# Walking through a nanobody interface with a MarR-family regulator

The target was a MarR-family DNA-binding transcriptional regulator from Micromonospora, possibly a single domain of it. The binder was a nanobody of 125 residues.

Target sequence: MGDSGNWLDDREQQVWRTFHRMRNQLTLALGQSLQQDSGISESDFEVLAALAAAPDQTMRARTLRAELQWEKSRLAHQIRRMEQRGLVAREECVEDGRAPLVRLTEAGRTTIRSAAPAHAARVRELFFAGLTPAQVEALHEAAAVVLSRLHRNCPAELP

Starting nanobody: QVQLQESGGGLVQAGGSLRLSCAASGGSFSTNAMGWFRQAPGKEREFVAASERLFEKEYYADSVRGRFTISRDNAKNTVYLEMNSLKPEDTAVYYCAAVGFFGGPPNRERGYEFWGQGTQVTVSS

Computed backbone of the complex, before any changes:
């Protein structure tokens, strides 16, 4: 073995650096596209999409946080900003100690209905358009392996 | 994580009707699309019908359009497939499927993340 067990080898370093740069630059480009196309941030989009997919377009804040895998303070700040912009509304729980309900407003619904197809088109353009089918499959397989090792609810439960 | 439980399968004579149910429990409440696929013996699994929340649309395979109706009950987090005018070629194992978000029409098997165990529907002549 030409490498130590504690360090990335040359190939691993190259892959990790490229992946890290890709992730950061892709996130920036998609965020800029969401802003230009729909006037929202990526964080706005994630909240709107989760609520739009929920029964009655409503979700407990605790459930929404778990769905998004966000920290509590991040979600609280995001919801407050979105409420101030009229995209969501909070409803106080009538029982003490329960997380508030977060509801998609009509303006929020209109926004996500136009943003979702536009965002999908940008993801196709910026990420998938240059990849071969073999590369797409390899990315899926690799991501699934890593997610399984992190011990999260991941695609490994699919038949 | 989301678990899907189908019910309502069975044996029925041609021309008859069945109603399949699929209840989603556990995990996320974000199931933008729920639908049905079926697999007949010796054939690949094929799309039957789906219900999608974002645009409030229902989708049907051409082979079942007009005979099958999909609907959802938000309070029970359940999707239904009402199957009328059944034919022997509708004989298959019917699988419920769900996904939180779909980037297009929800008629492709690979777009679905969660799957039920399947329920047998047999249509005798």
């Amino acid at each position: 073995m030409g490498d130590s067990g504690n360090w990335l080898d040359d190939r691993e370093q190259q892959v990790w650096r490229t992946f890290h740069r890709m992730r950061n630059q892709l996130t920036l480009a998609l965020g800029q596209s969401l802003q230009q196309d729909s006037g929202i941030s990526e964080s706005d989009f994630e909240v709107l999409a989760a609520l739009a997919a929920a029964p009655d377009q409503t979700m407990r804040a605790r459930t929404l946080r778990a769905e998004l895998q966000w920290e509590k303070s991040r979600l609280a700040h995001q919801i407050r900003r979105m409420e101030q912009r009229g995209l969501v509304a909070r409803e106080e729980c009538v029982e003490d100690g329960r997380a508030p309900l977060v509801r998609l407003t009509e303006a929020g619904r209109t926004t996500i209905r136009s943003a979702a197809p536009a965002h999908a088109a940008r993801v196709r353009e910026l990420f998938f358009a240059g990849l071969t089918p073999a590369q797409v499959e390899a990315l899926h397989e690799a991501a699934a392996v890593v997610l399984s090792r992190l011990h999260r609810n991941c695609p490994a439960e699919l038949p | 994580q989301v678990q899907l439980q189908e019910s309502g399968g069975g044996l029925v004579q041609a021309g008859g009707s069945l109603r399949l149910s699929c209840a989603a429990s556990g995990g996320s409440f974000s199931t933008n699309a729920m639908g049905w696929f079926r697999q007949a013996p010796g054939k690949e699994r094929e799309f039957v019908a789906a219900s999608e929340r974002l645009f409030e649309k229902e989708y049907y395979a051409d082979s079942v359009r007009g005979r099958f109706t999909i609907s959802r009950d938000n309070a029970k987090n359940t999707v239904y497939l009402e199957m009328n005018s059944l034919k022997p070629e509708d004989t298959a194992v019917y699988y419920c499927a769900a996904v939180g978000f779909f980037g297009g029409p929800p008629n492709r098997e690979r777009g679905y993340e969660f799957w039920g165990q399947g329920t047998q529907v047999t249509v005798s002549s």

Numbering runs sequentially along each chain and follows no antibody scheme. The target site was mostly helical. One side comprised A50, A53, the loop from A54 to D56, and nearby M59, T63 and E67. The other included R109, I112, R113, A116 and P117, with E137 farther along the chain.

In the starting nanobody, the first binding loop, CDR1, lay against the A50 to E67 region. CDR2 spanned both sides, and CDR3 reached target A116 and E137. Structures were modelled and binding effects predicted from them; neither was measured. Each mutant was made from the best design so far, called the template.

## 1. F55->H

The binder with F55->H was predicted to underperform the template by a wide margin. In CDR2, F55 had rested against target R113 and P117, whose aliphatic portions make a good surface for a phenyl ring. The mutant could not be placed reliably on the target. Histidine is smaller and more polar, so it probably covered that surface less well.

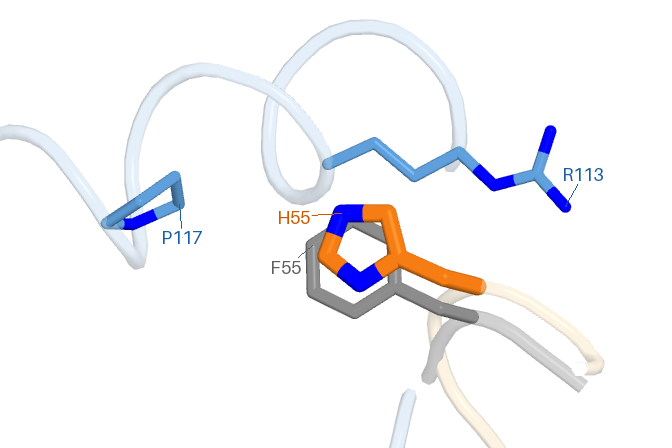
The F55->H substitution beside target R113 and P117, with the old side chain in gray, the new one in orange and target residues in blue. Each close-up shows one of several predicted models, with close polar atoms joined by dashes; the discussion ignores those that don't recur across predictions.

## 2. F55->D and E113->V

The mutant with F55->D and E113->V was expected to bind far less avidly than the template. Binder E113, in CDR3, had made no lasting contact, and no dependable binding mode emerged for the mutant. Aspartate might seem a natural partner for target R113, but it gives up the ring that covered that residue and P117. This pair alone could not assign the blame.

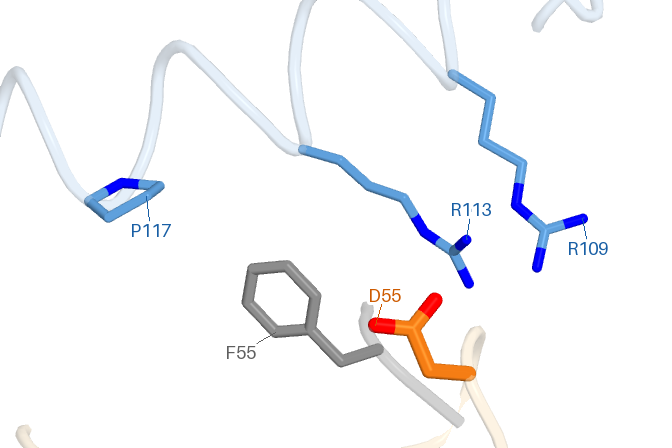
F55->D laid onto the template's pose, with target R109, R113 and P117.

## 3. N32->L and E113->F

According to the prediction, the mutant with N32->L and E113->F bound much worse than the template. Binder N32 had touched target A53, while binder E113 had no regular partner. Leucine beside alanine sounds reasonable, yet the model found no convincing complex. Either hydrophobic replacement may have disturbed its own loop.

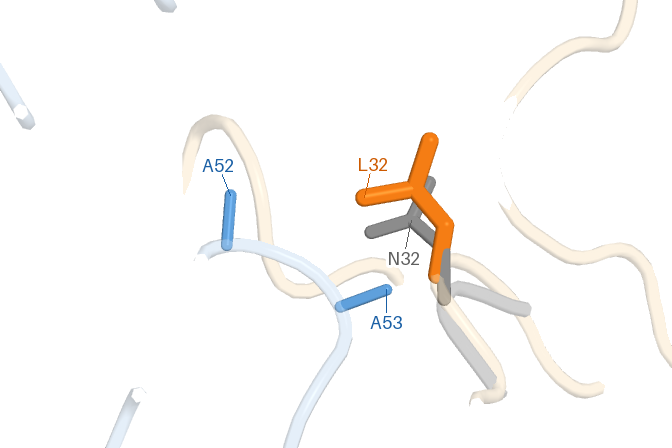
N32->L near target A52 and A53.

## 4. L54->F and F114->R

As a result of L54->F and F114->R, predicted affinity fell sharply. Binder L54 had nestled against target I112 and R113, with its backbone hydrogen-bonded to the latter. The mutant's position was uncertain. A rigid ring may have fitted poorly against this helix, although binder F114, which had no stable target contact, could have mattered for supporting CDR3.

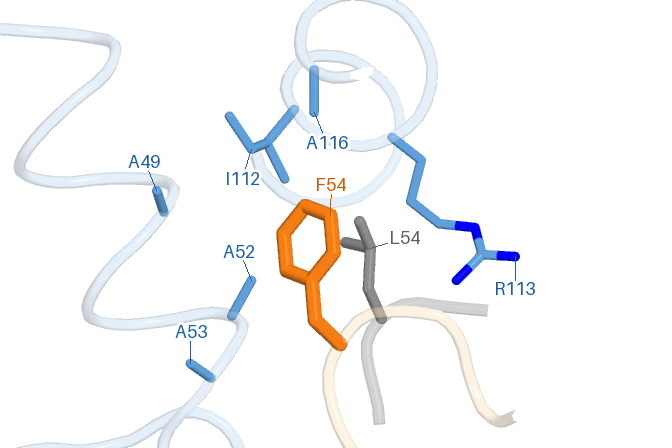
L54->F among target A49, A52, A53, I112, R113 and A116.

## 5. S30->K and L54->Y

The binder with S30->K and L54->Y fell far short of the template in the prediction. Binder S30 had hydrogen-bonded to target E67 and the backbone of target A50. Lysine could in principle pair with the glutamate, but would struggle to reproduce serine's short reach to the backbone. Tyrosine also added bulk at binder position 54, and with no trustworthy pose, both remained suspects.

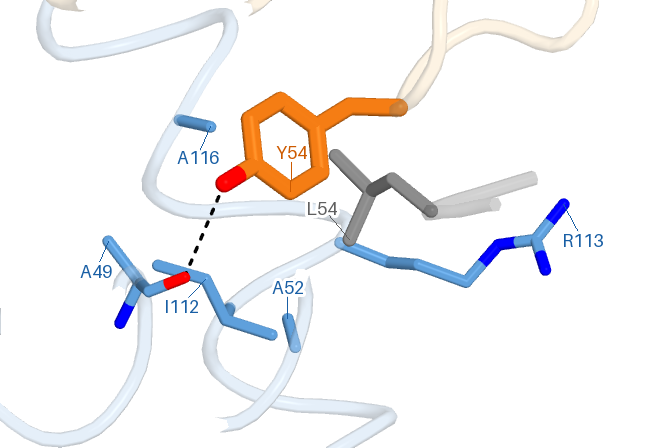
L54->Y among target A49, A52, I112, R113 and A116.

## 6. R53->Y and R110->F

The mutant with R53->Y and R110->F was expected to bind much less avidly than the template. Binder R53 had lain along target A53, A54 and P55, hydrogen-bonding to the A53 backbone. Binder R110 had formed a salt bridge with target E137, which phenylalanine cannot do. The mutant had no clear placement, plausibly because one or both polar attachments were lost.

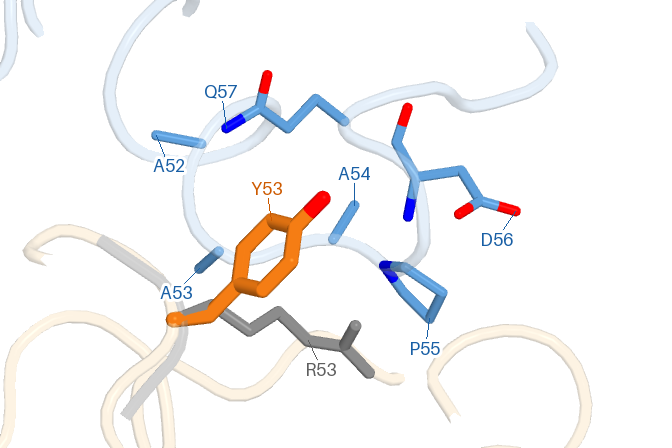
R53->Y beside the target stretch from A52 to Q57.

## 7. R53->K

The prediction had the R53->K mutant binding far worse than the template. Its contacts could not be established, but keeping the positive charge was evidently insufficient. Lysine ends in a single amine on a flexible chain, whereas arginine presents hydrogen-bond donors on a flat group. The geometry of the bond to the target A53 backbone may therefore have mattered more than charge.

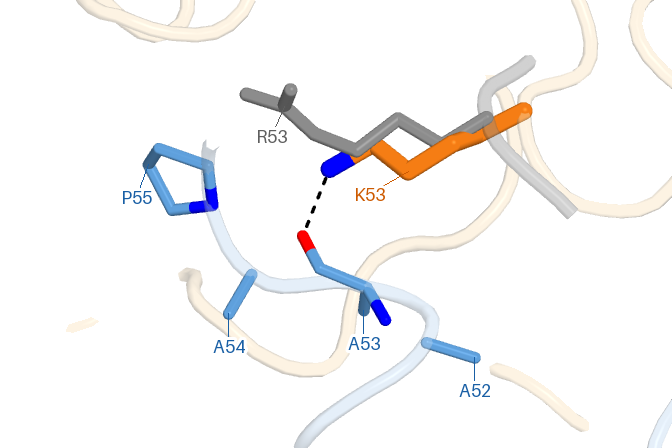
R53->K beside target A52, A53, A54 and P55.

## 8. F55->D

With F55->D alone, computed affinity dropped steeply. No reliable arrangement replaced the ring's contacts with target R113 and P117. This substitution was thus enough to cause a loss like that of mutant 2. Together with the histidine result, it suggested that the patch favored nonpolar coverage over an opposite charge.

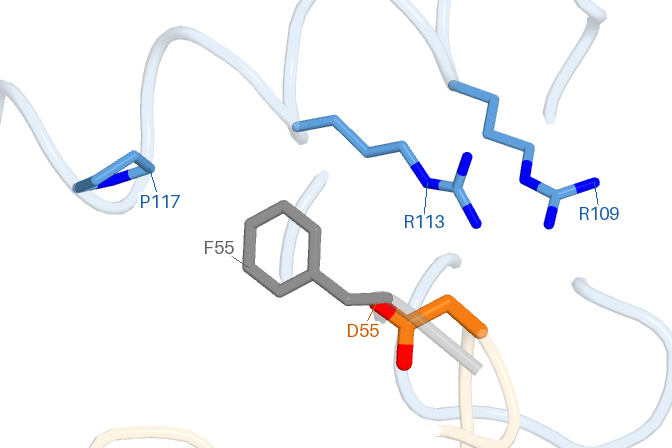
F55->D superimposed on the template's pose, near target R109, R113 and P117.

## 9. R53->V

The binder with R53->V was predicted to trail the template badly. Valine is short and branched, and its side chain cannot hydrogen-bond to the backbone of target A53 as arginine's had. Losing that bond was a plausible cause, although the modelled complex was too uncertain to confirm it.

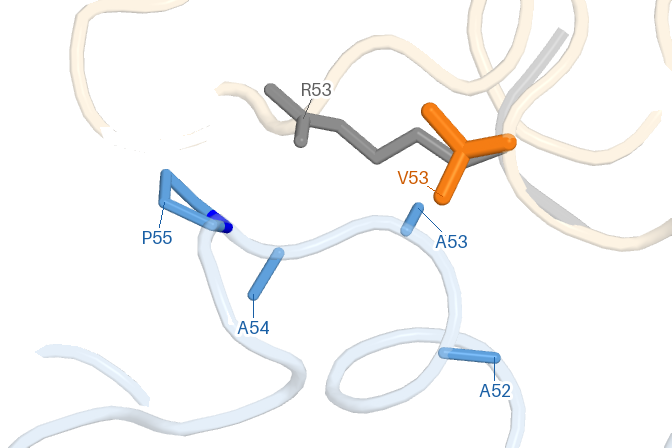
R53->V with target A52, A53, A54 and P55.

## 10. F29->L and F55->D

The mutant with F29->L and F55->D was expected to bind far more weakly than the template. Binder F29 had leaned on target P55, and binder F55 on target R113 and P117; neither replacement could be located with confidence. Because F55->D was already damaging by itself, this result said little about leucine at position 29.

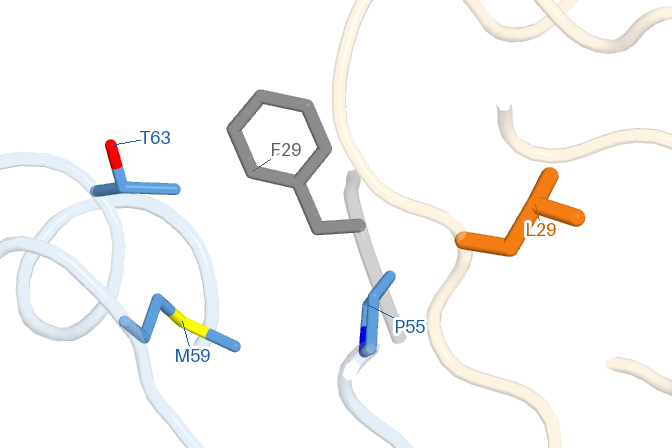
F29->L laid onto the template's pose, with target P55, M59 and T63.

## 11. S28->N

According to the prediction, the S28->N mutant bound about as well as the template. Binder S28 had hydrogen-bonded to target E67, whereas asparagine found no consistent partner. That bond therefore appeared dispensable, a reminder that a visible contact need not contribute much. The substitution was not kept.

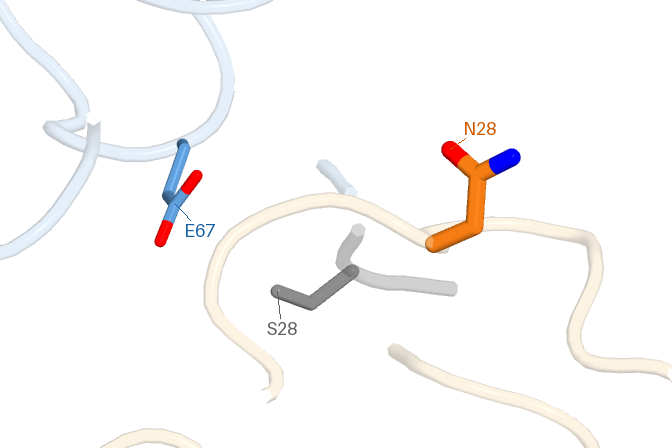
S28->N near target E67.

## 12. F55->W and E113->Y

As a result of F55->W and E113->Y, predicted affinity decreased greatly. Tryptophan preserved aromatic character at the position that had faced target R113 and P117, yet no well-defined complex formed in the model. Its larger ring may have fitted poorly. An indirect effect from replacing binder E113, which had no lasting target contact, could not be excluded.

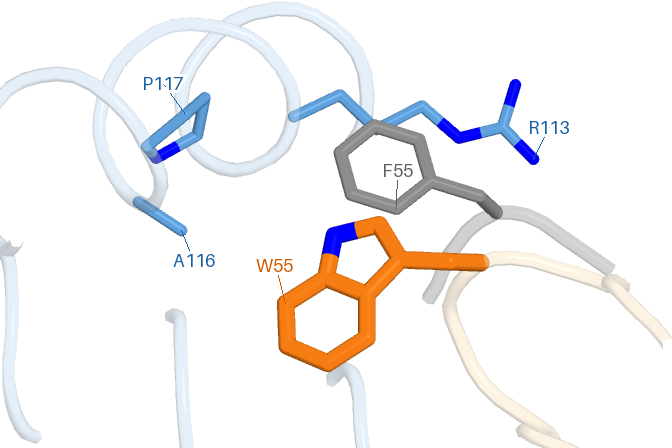
F55->W overlaid on the template's pose, with target R113, A116 and P117.

## 13. F29->Y and R53->N

The binder with F29->Y and R53->N roughly matched the template in predicted binding. Binder Y29 only grazed target P55, and binder T31 lost its backbone hydrogen bond to target A53. The new N53 no longer reached target A54 or P55, but still touched A53 and hydrogen-bonded to its backbone.

Asparagine, like arginine, carries a planar donor group, which may explain why it was tolerated here when lysine and valine had not been. Compensation by Y29 remained possible. Neither substitution was carried forward.

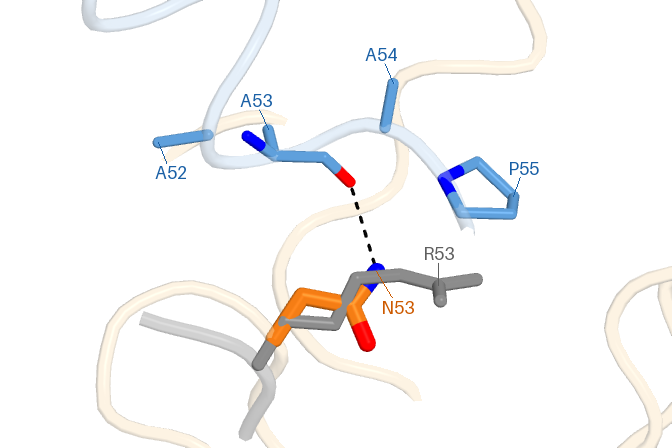
R53->N beside target A52, A53, A54 and P55.

## 14. F101->P and G111->A

The mutant with F101->P and G111->A was expected to bind far less avidly than the template. Binder F101 had sat against target A116, while binder G111 had no persistent contact. Proline removed the aromatic ring, and both substitutions restricted backbone freedom. Either could have reshaped CDR3, but there was no credible pose to inspect.

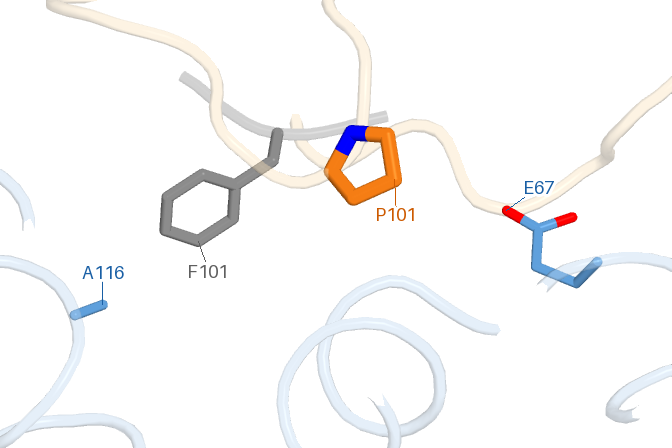
F101->P with target E67 and A116.

## 15. L54->Y and E113->D

In the prediction, the mutant with L54->Y and E113->D bound much worse than the template. Its placement was unresolved. The change at binder position 113 was chemically mild and involved no regular contact, so suspicion fell on tyrosine replacing the leucine against target I112 and R113. Every mutant with an aromatic residue at position 54 had fared poorly, though each carried a second substitution.

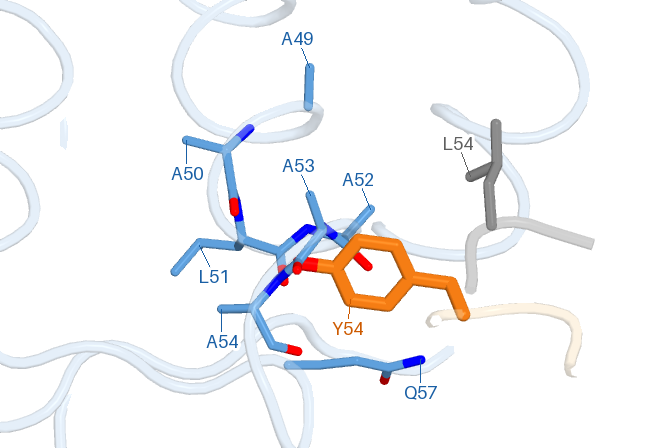
L54->Y laid onto the template's pose, with target A49 through A54 and Q57.

## 16. T31->I

As a result of T31->I, predicted affinity increased. Binder I31 kept the backbone-to-backbone hydrogen bond with target A53, and the differences appeared around it. Binder F29 gained contact with target M59 and a backbone hydrogen bond to target E67, while binder S30 settled against target A50.

In exchange, S30 lost its hydrogen bond to E67, and binder N32 and N74 lost their respective contacts with target A53 and P55. Isoleucine retains threonine's branching but is larger and nonpolar, and it seemed to change how CDR1 was seated. This mutant became the template.

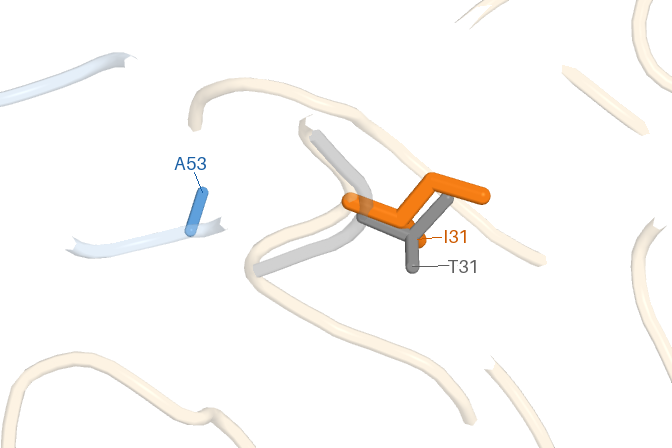
T31->I beside target A53.

## 17. F29->I and F102->V

The binder with F29->I and F102->V was predicted to outbind the new template. Like the phenylalanine before it, binder I29 lay against target P55, M59 and T63 and hydrogen-bonded through its backbone to E67. An aliphatic side chain could evidently serve this largely nonpolar patch. Binder position 102 had no stable contact before or after. These contacts did not explain the gain, and neither substitution could be credited alone. Both were kept.

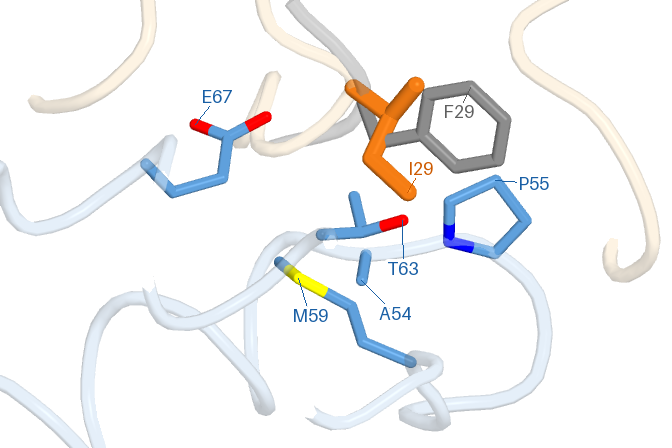
F29->I among target A54, P55, M59, T63 and E67.

## The final design and what the target favored

The best design carried F29->I, T31->I and F102->V. It had a confidently modelled interface and was predicted to bind far better than the starting nanobody.

Final sequence: QVQLQESGGGLVQAGGSLRLSCAASGGSISINAMGWFRQAPGKEREFVAASERLFEKEYYADSVRGRFTISRDNAKNTVYLEMNSLKPEDTAVYYCAAVGFVGGPPNRERGYEFWGQGTQVTVSS

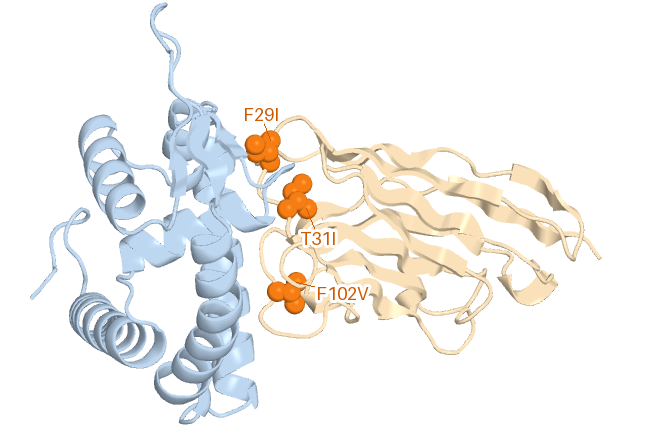
The final complex, with the target in pale blue, the binder in pale orange and the side chains that differ from the start as orange spheres.

In CDR1, the predictions favored isoleucine at binder position 31, whose backbone bonded to target A53, and a hydrophobic side chain at 29 against target P55, M59 and T63. The best design retained a small hydrogen-bonding serine at 30, next to target A50, while position 28 tolerated losing its bond.

In CDR2, they favored phenylalanine at binder position 55 against target R113 and P117, and a side chain at 53 able to donate a hydrogen bond to the target A53 backbone: arginine, or perhaps asparagine. Binder L54 remained against target R113, and F101 of CDR3 against target A116. Salt bridges joined binder E56 to target R109 and binder R110 to target E137, although none of these last four binder positions was tested alone.

The predictions argued most clearly against histidine or aspartate at binder position 55 and lysine or valine at 53. Paired substitutions gave weaker grounds for avoiding aromatic residues at 54, tryptophan at 55, and the removal of F101 or R110. Overall, they favored preserving CDR2 while adjusting the nonpolar side chains of CDR1.